Designing a minibinder for a Bacteriovorax response regulatory domain

The target is a response regulatory domain-containing protein from an unclassified Bacteriovorax, possibly a single domain of it.

Target sequence: MTGKYKFLLVDDEPDIREIYEIFLSNILGKDFKFHFFLNGEECMKFMQNNCTPEDKVFVITDINMPVMDGFTLLKNLKESFQKVEVALCSAYDTNDYKCKGRDLGAIEFLPKPVDFERVASMIEERISS

Starting binder sequence: SSSSKLRIFIKIIRQLFKMIKTNSSRGKEIAKRLIEKIEESGLSEEDLQELIDIVEEQREENGGEEEDGREVFIELQSRLIEILRKKRR

Backbone model:
Amino acid sequence: MTGKYKFLLVDDEPDIREIYEIFLSNILGKDFKFHFFLNGEECMKFMQNNCTPEDKVFVITDINMPVMDGFTLLKNLKESFQKVEVALCSAYDTNDYKCKGRDLGAIEFLPKPVDFERVASMIEERISS
Amino acid sequence: SSSSKLRIFIKIIRQLFKMIKTNSSRGKEIAKRLIEKIEESGLSEEDLQELIDIVEEQREENGGEEEDGREVFIELQSRLIEILRKKRR
């Protein structure tokens, strides 16, 4: 029902999609929808085919992924889609990764294992705006 | 990259324990869907036993006096044991 934001989740582990569905539908409601991609290239193709630079999109992406990693995805998204917001996920909680993400335009850095309550909170903020 | 489905299910169980403390009804629904996913996943007997052990450990650490949450974990543990026994037949 929110229609204003599109929510995209990118992670190379296929089973994580079902985990996001279980937790987010419970926290945010059964009508909540998101798009899931196994790598950055699939996410970019979706954006290019289904979105304009004016669309509000929130992307949560793992950093270490085959095909197109999360830093490359972030860079490509920010170059083509001015309203996109990107949060990065990483098992490696280093200042270098945080700084690189911030310099490329990430709005948040999320350590793994993912805190689904935190993810839901970020989504709720955007739905209500 | 991806690793054991076991690690993912352990993460879900730990998040479930956290959630049940604040909302047992939500926790019960998630537990039911989690059991379905575990059963479909084809985990080995050793992995299923580890999940059972994790649930037991979480119950002991989080205290069994939270009446609403306790029933969810008893049901979760009972269903995991049932799945394990079916696999051993």

All structures and binding outcomes here are computed predictions, not measurements.

The first mutant is S2G/R33V. Binder S2 has no lasting target contact, while R33 lies against target I22. The predicted verdict is an equivalent binder, so the starting design stays. Neither new residue holds a contact, which suggests that the arginine contributes little.

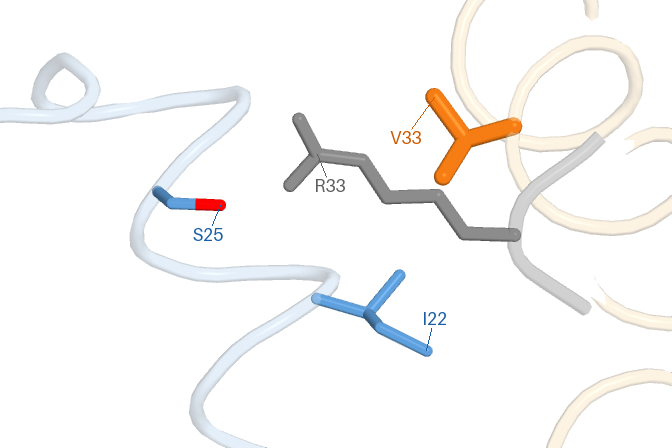
R33V near target I22 and S25, with the old side chain gray, the new one orange and target residues blue. Throughout, dashed lines are the polar contacts of just the one model drawn; a bond that most other predictions lack is treated as absent in the text.

In S3N/I8N/Q15I, binder S3 has no steady partner, I8 touches target I19, and Q15 meets target F23 and F116 and hydrogen-bonds to the V114 backbone. If tested, this mutant should come out behind the starting design. Its placement is uncertain, perhaps because it gives up both a hydrophobic contact and a hydrogen bond.

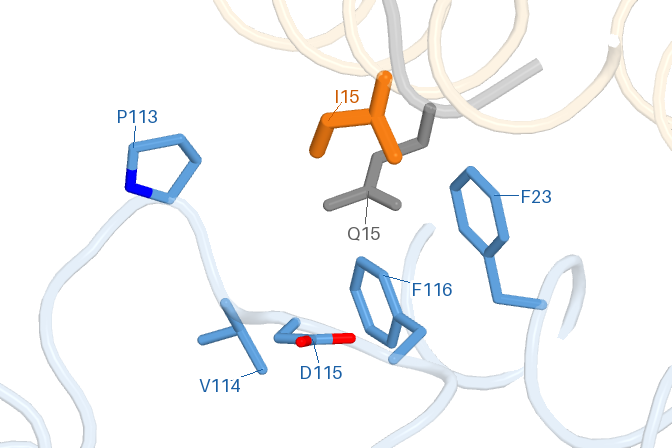
Q15I beside target F23, V114 and F116.

I12M/K37A changes binder I12, which rests on target I19 and F23, and K37, which touches target I22 and forms a salt bridge with E18. The pair likely disfavors complex formation. No reliable arrangement emerges, and either the altered hydrophobic shape or the missing charge could be responsible.

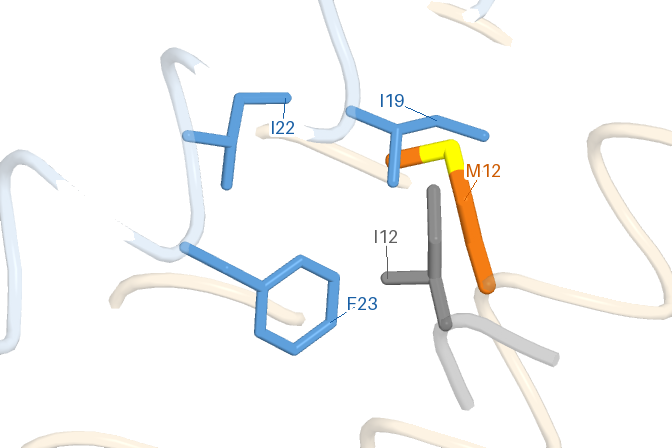
I12M beside target I19, I22 and F23.

R26K/E71K replaces binder R26, which lies against target N26 and I27, and E71, which has no steady target contact. The prediction is an impaired binder with no dependable placement. Lysine may substitute poorly for arginine's broad, flat tip, though the charge reversal at 71 could also matter.

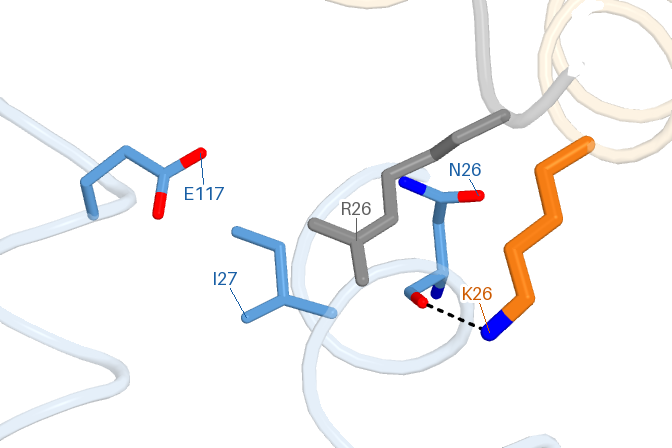
R26K near target N26, I27 and E117.

K11L/M19Q alters the binder residues touching target P113 and F23, respectively. It is expected to fall behind the starting design. The model cannot place it with confidence; polar glutamine may suit the F23 ring less well than methionine, but the two swaps cannot be separated.

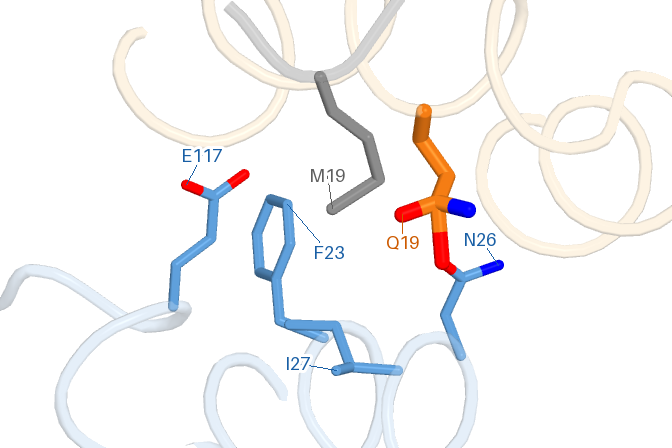
M19Q near target F23, I27 and E117.

In K5P/E29H/K37L, binder K5 starts against target D15, E29 hydrogen-bonds to target N26, and K37 meets target E18 and I22. These swaps are predicted to hinder complex formation. The pose is unresolved. Proline may disturb the first helix, and leucine cannot keep the salt bridge to E18.

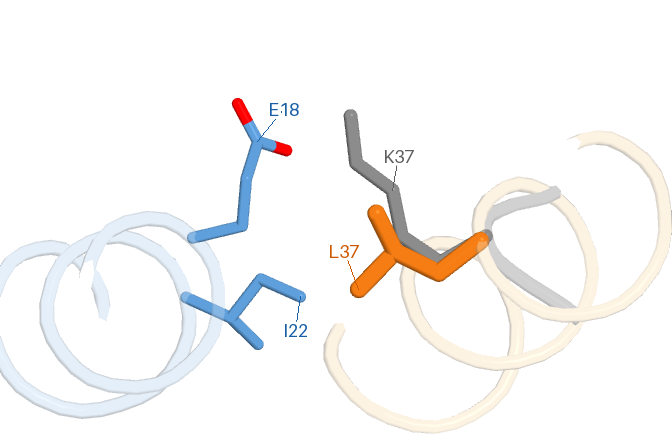
K37L laid onto the earlier design's pose, near target E18 and I22.

I8L/R33D changes the binder residues resting on target I19 and I22, respectively. The computed verdict is a greatly improved binder, and both swaps carry forward. Binder L8 reaches target D15, E18 and I19. Binder D33 still touches I22, and adds a hydrogen bond to target N26 and a salt bridge to target K30. Binder K11 also gains salt bridges to target E13 and D15. Broader packing and better charge pairing probably both help.

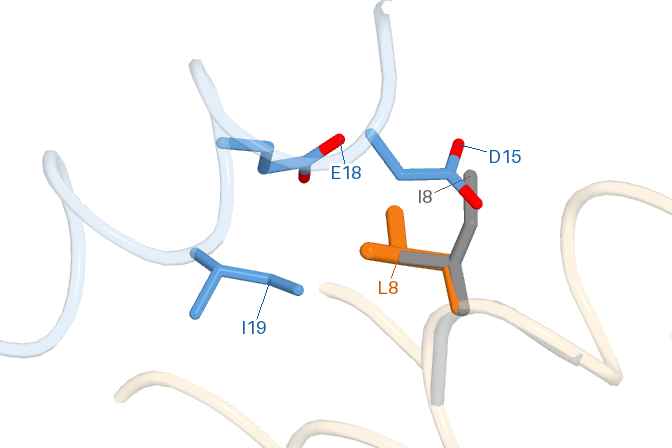
I8L with target D15, E18 and I19, the old binder laid onto the new pose.

L8N/L16F replaces that leucine, along with binder L16, which only grazes target F23. If tested, it should trail the best design so far by a wide margin. No clear pose emerges. Both mutants with asparagine at 8 fare poorly, hinting that the position needs a hydrophobic side chain, although neither isolates the swap.

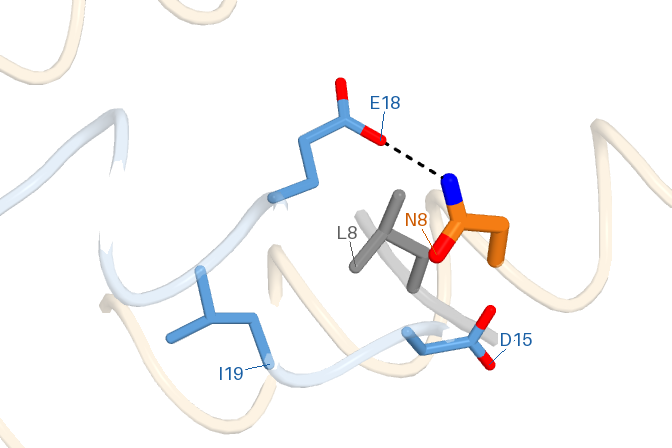
L8N beside target D15, E18 and I19.

Q15N/N23Q shortens binder Q15, the partner of the target V114 backbone, and lengthens loop residue N23, which brushes target E117. This likely disfavors complex formation. Binder N15 keeps target F23 and F116 but lacks the backbone hydrogen bond, plausibly for want of reach, and Q23 finds no steady partner.

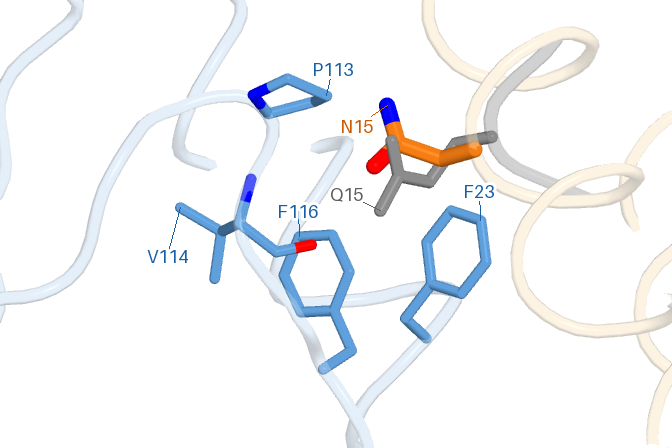
Q15N with target F23, V114 and F116.

K11H/I12F changes binder K11, paired with target E13 and D15, and I12, now against target I22. The predicted verdict is a severely impaired binder. H11 touches target P113 and F12 meets target I19 and F23, but this packing apparently cannot make up for the lost salt bridges.

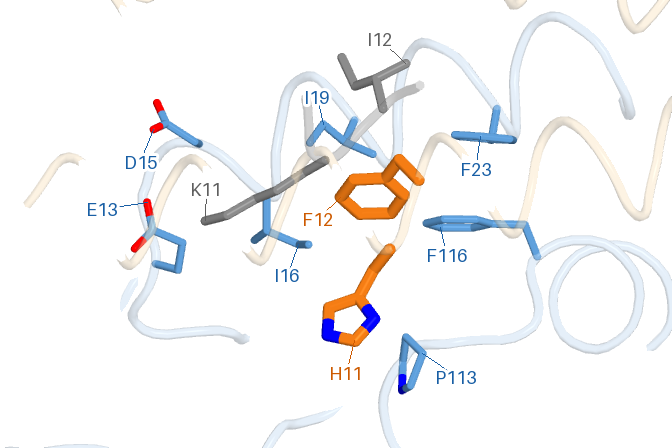
K11H and I12F among target E13, D15, I19, F23 and P113.

K11V/D33G/L34M replaces binder K11 and D33, which pair with target E13, D15 and K30, and L34, which skims target I22. It is expected to land far behind the best design so far. Its placement is unreliable, possibly because both helices lose their charge pairs at these sites and glycine loosens the second.

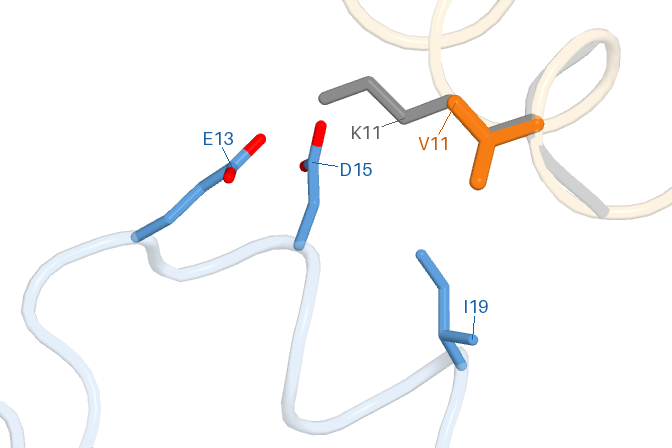
K11V laid onto the earlier design's pose, near target E13, D15 and I19.

In M19K/I30Y/D33W, binder M19 starts on target F23, I30 on target I22, F23 and N26, and D33 on target I22, N26 and K30. The combination is predicted to strongly disfavor the complex. No trustworthy pose results. A charge beside F23, crowding by two large rings and a lost salt bridge are all plausible causes.

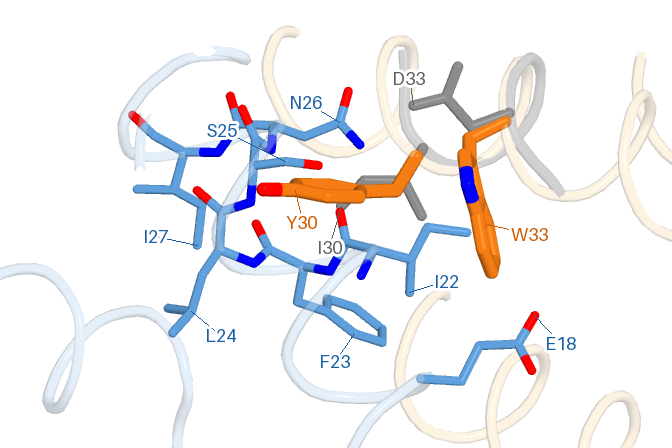
I30Y and D33W laid onto the earlier design's pose, near target I22, F23 and N26.

M19Y/N23Y changes binder M19, against target F23, and N23, at the fringe of target E117. The prediction is an improved binder, and both swaps are kept. Y19 spans target F23, I27 and E117 and hydrogen-bonds to E117, which Y23 also touches. Tyrosine seems suited to this boundary, offering a ring to the hydrophobic patch and a hydroxyl to the acid. The gain comes even though binder Q15 loses target F116 and its V114 hydrogen bond, so that bond is not essential.

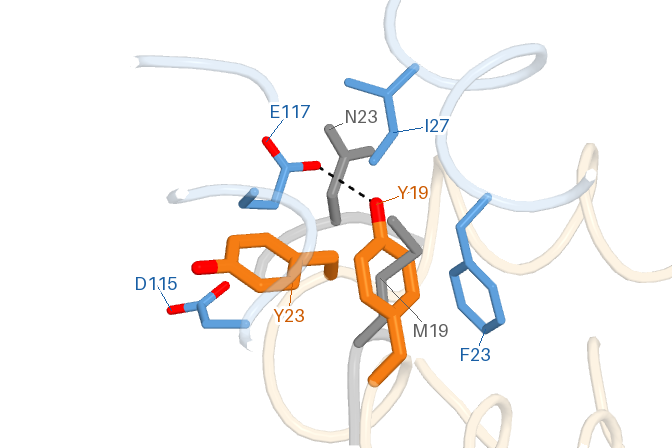
M19Y and N23Y with target F23, I27, D115 and E117.

I12T/L34F alters two binder residues that both lean on target I22. If tested, it should come out far behind the best design so far. T12 makes only glancing contacts, F34 holds none, and binder D33 also loses I22. Poorer coverage of that hydrophobic side chain is the likely cost.

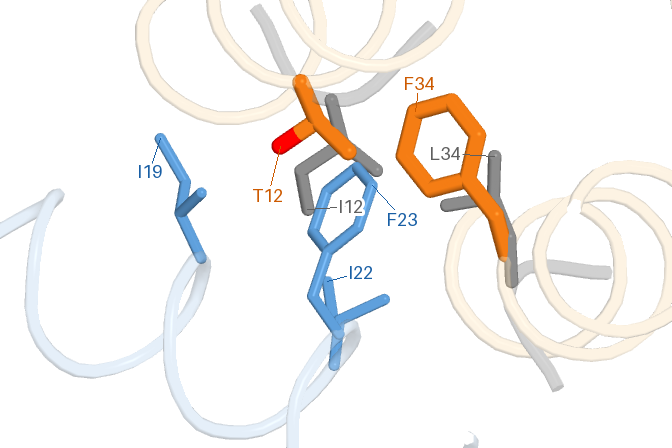
I12T and L34F near target I19, I22 and F23.

K11Q/Y19I/R79K changes binder K11, paired with target E13 and D15; Y19, on target F23, I27 and E117; and R79, which has no steady target contact. It likely works against complex formation. The pose shifts, Q11 touches target P113, and binder I19 keeps the tyrosine's neighbors without its hydrogen bond. New polar contacts from binder S4 and K5 apparently do not compensate for that bond and the K11 salt bridges.

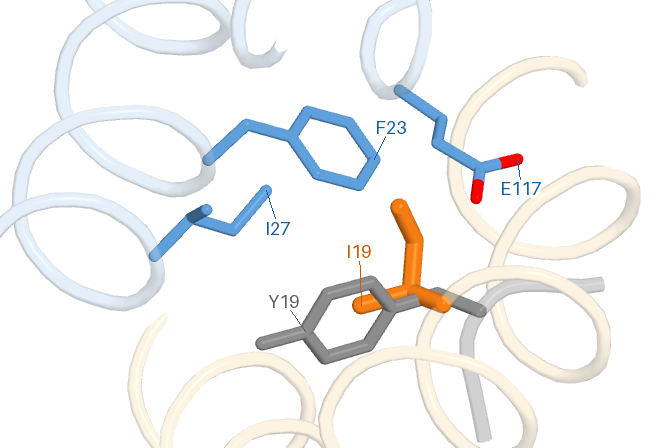
Y19I with target F23, I27 and E117, the old binder laid onto the new pose.

In E29G/G63A/E66S, binder E29 only brushes target N26, and loop residues G63 and E66 have no lasting target contact. The computed verdict is an improved binder, and all three swaps are kept. The backbone of binder I30 gains a hydrogen bond to target N26, but the swapped residues gain no contacts, so the cause remains unclear.

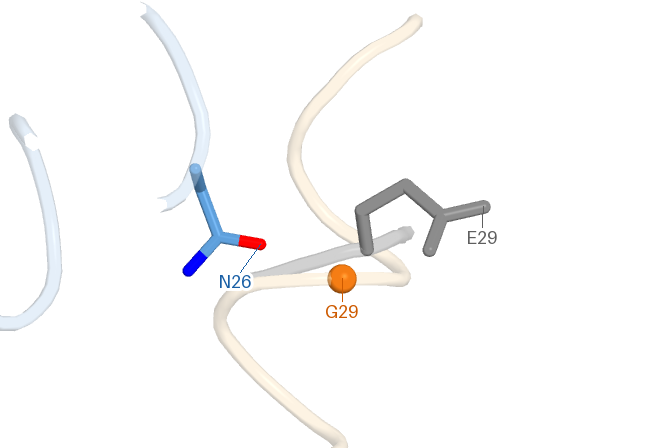
E29G beside target N26.

D33S/L34V replaces binder D33, which engages target I22, N26 and K30, and L34, lightly touching I22. It is expected to rank behind the best design so far. S33 keeps only the N26 hydrogen bond, V34 remains marginal, and binder I30 loses I22 and its backbone bond to N26. The missing salt bridge and thinner packing may both contribute.

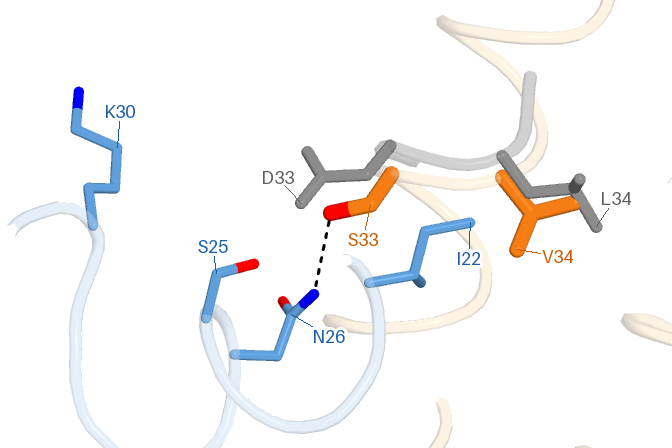
D33S and L34V near target I22, N26 and K30.

The best design overall carries I8L/M19Y/N23Y/E29G/R33D/G63A/E66S. It is predicted to bind far better than the start, with a confidently modelled interface.

Final binder sequence: SSSSKLRLFIKIIRQLFKYIKTYSSRGKGIAKDLIEKIEESGLSEEDLQELIDIVEEQREENAGESEDGREVFIELQSRLIEILRKKRR

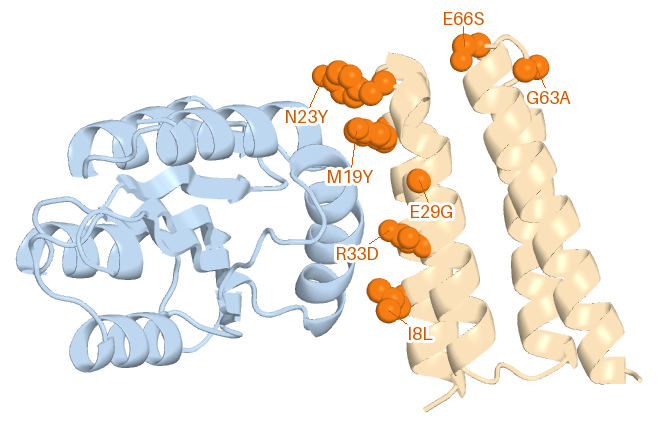
The final complex, with the target pale blue, the binder pale orange and side chains that differ from the start as orange spheres.

The predictions favor a binder whose first two helices cover the target's hydrophobic I19, I22, F23 and I27, with matching charges around them. On the binder, that means leucine at 8 and isoleucines at 12 and 30 for packing, with glutamine at 15 against target F23. Tyrosines at 19 and 23 extend the interface toward target D115 and E117. The favored charges are lysine at 11 for target D15, arginine at 26 for target E117 and aspartate at 33 for target K30, while binder K37 adds packing on target I22.

The predictions disfavor removing the charges at 11 and 33 once they are paired, small polar residues at 8 or 12, glutamine or lysine at 19, and bulky rings at 12, 30, 33 or 34. Because every mutant combines swaps, each of these single-position preferences is an inference.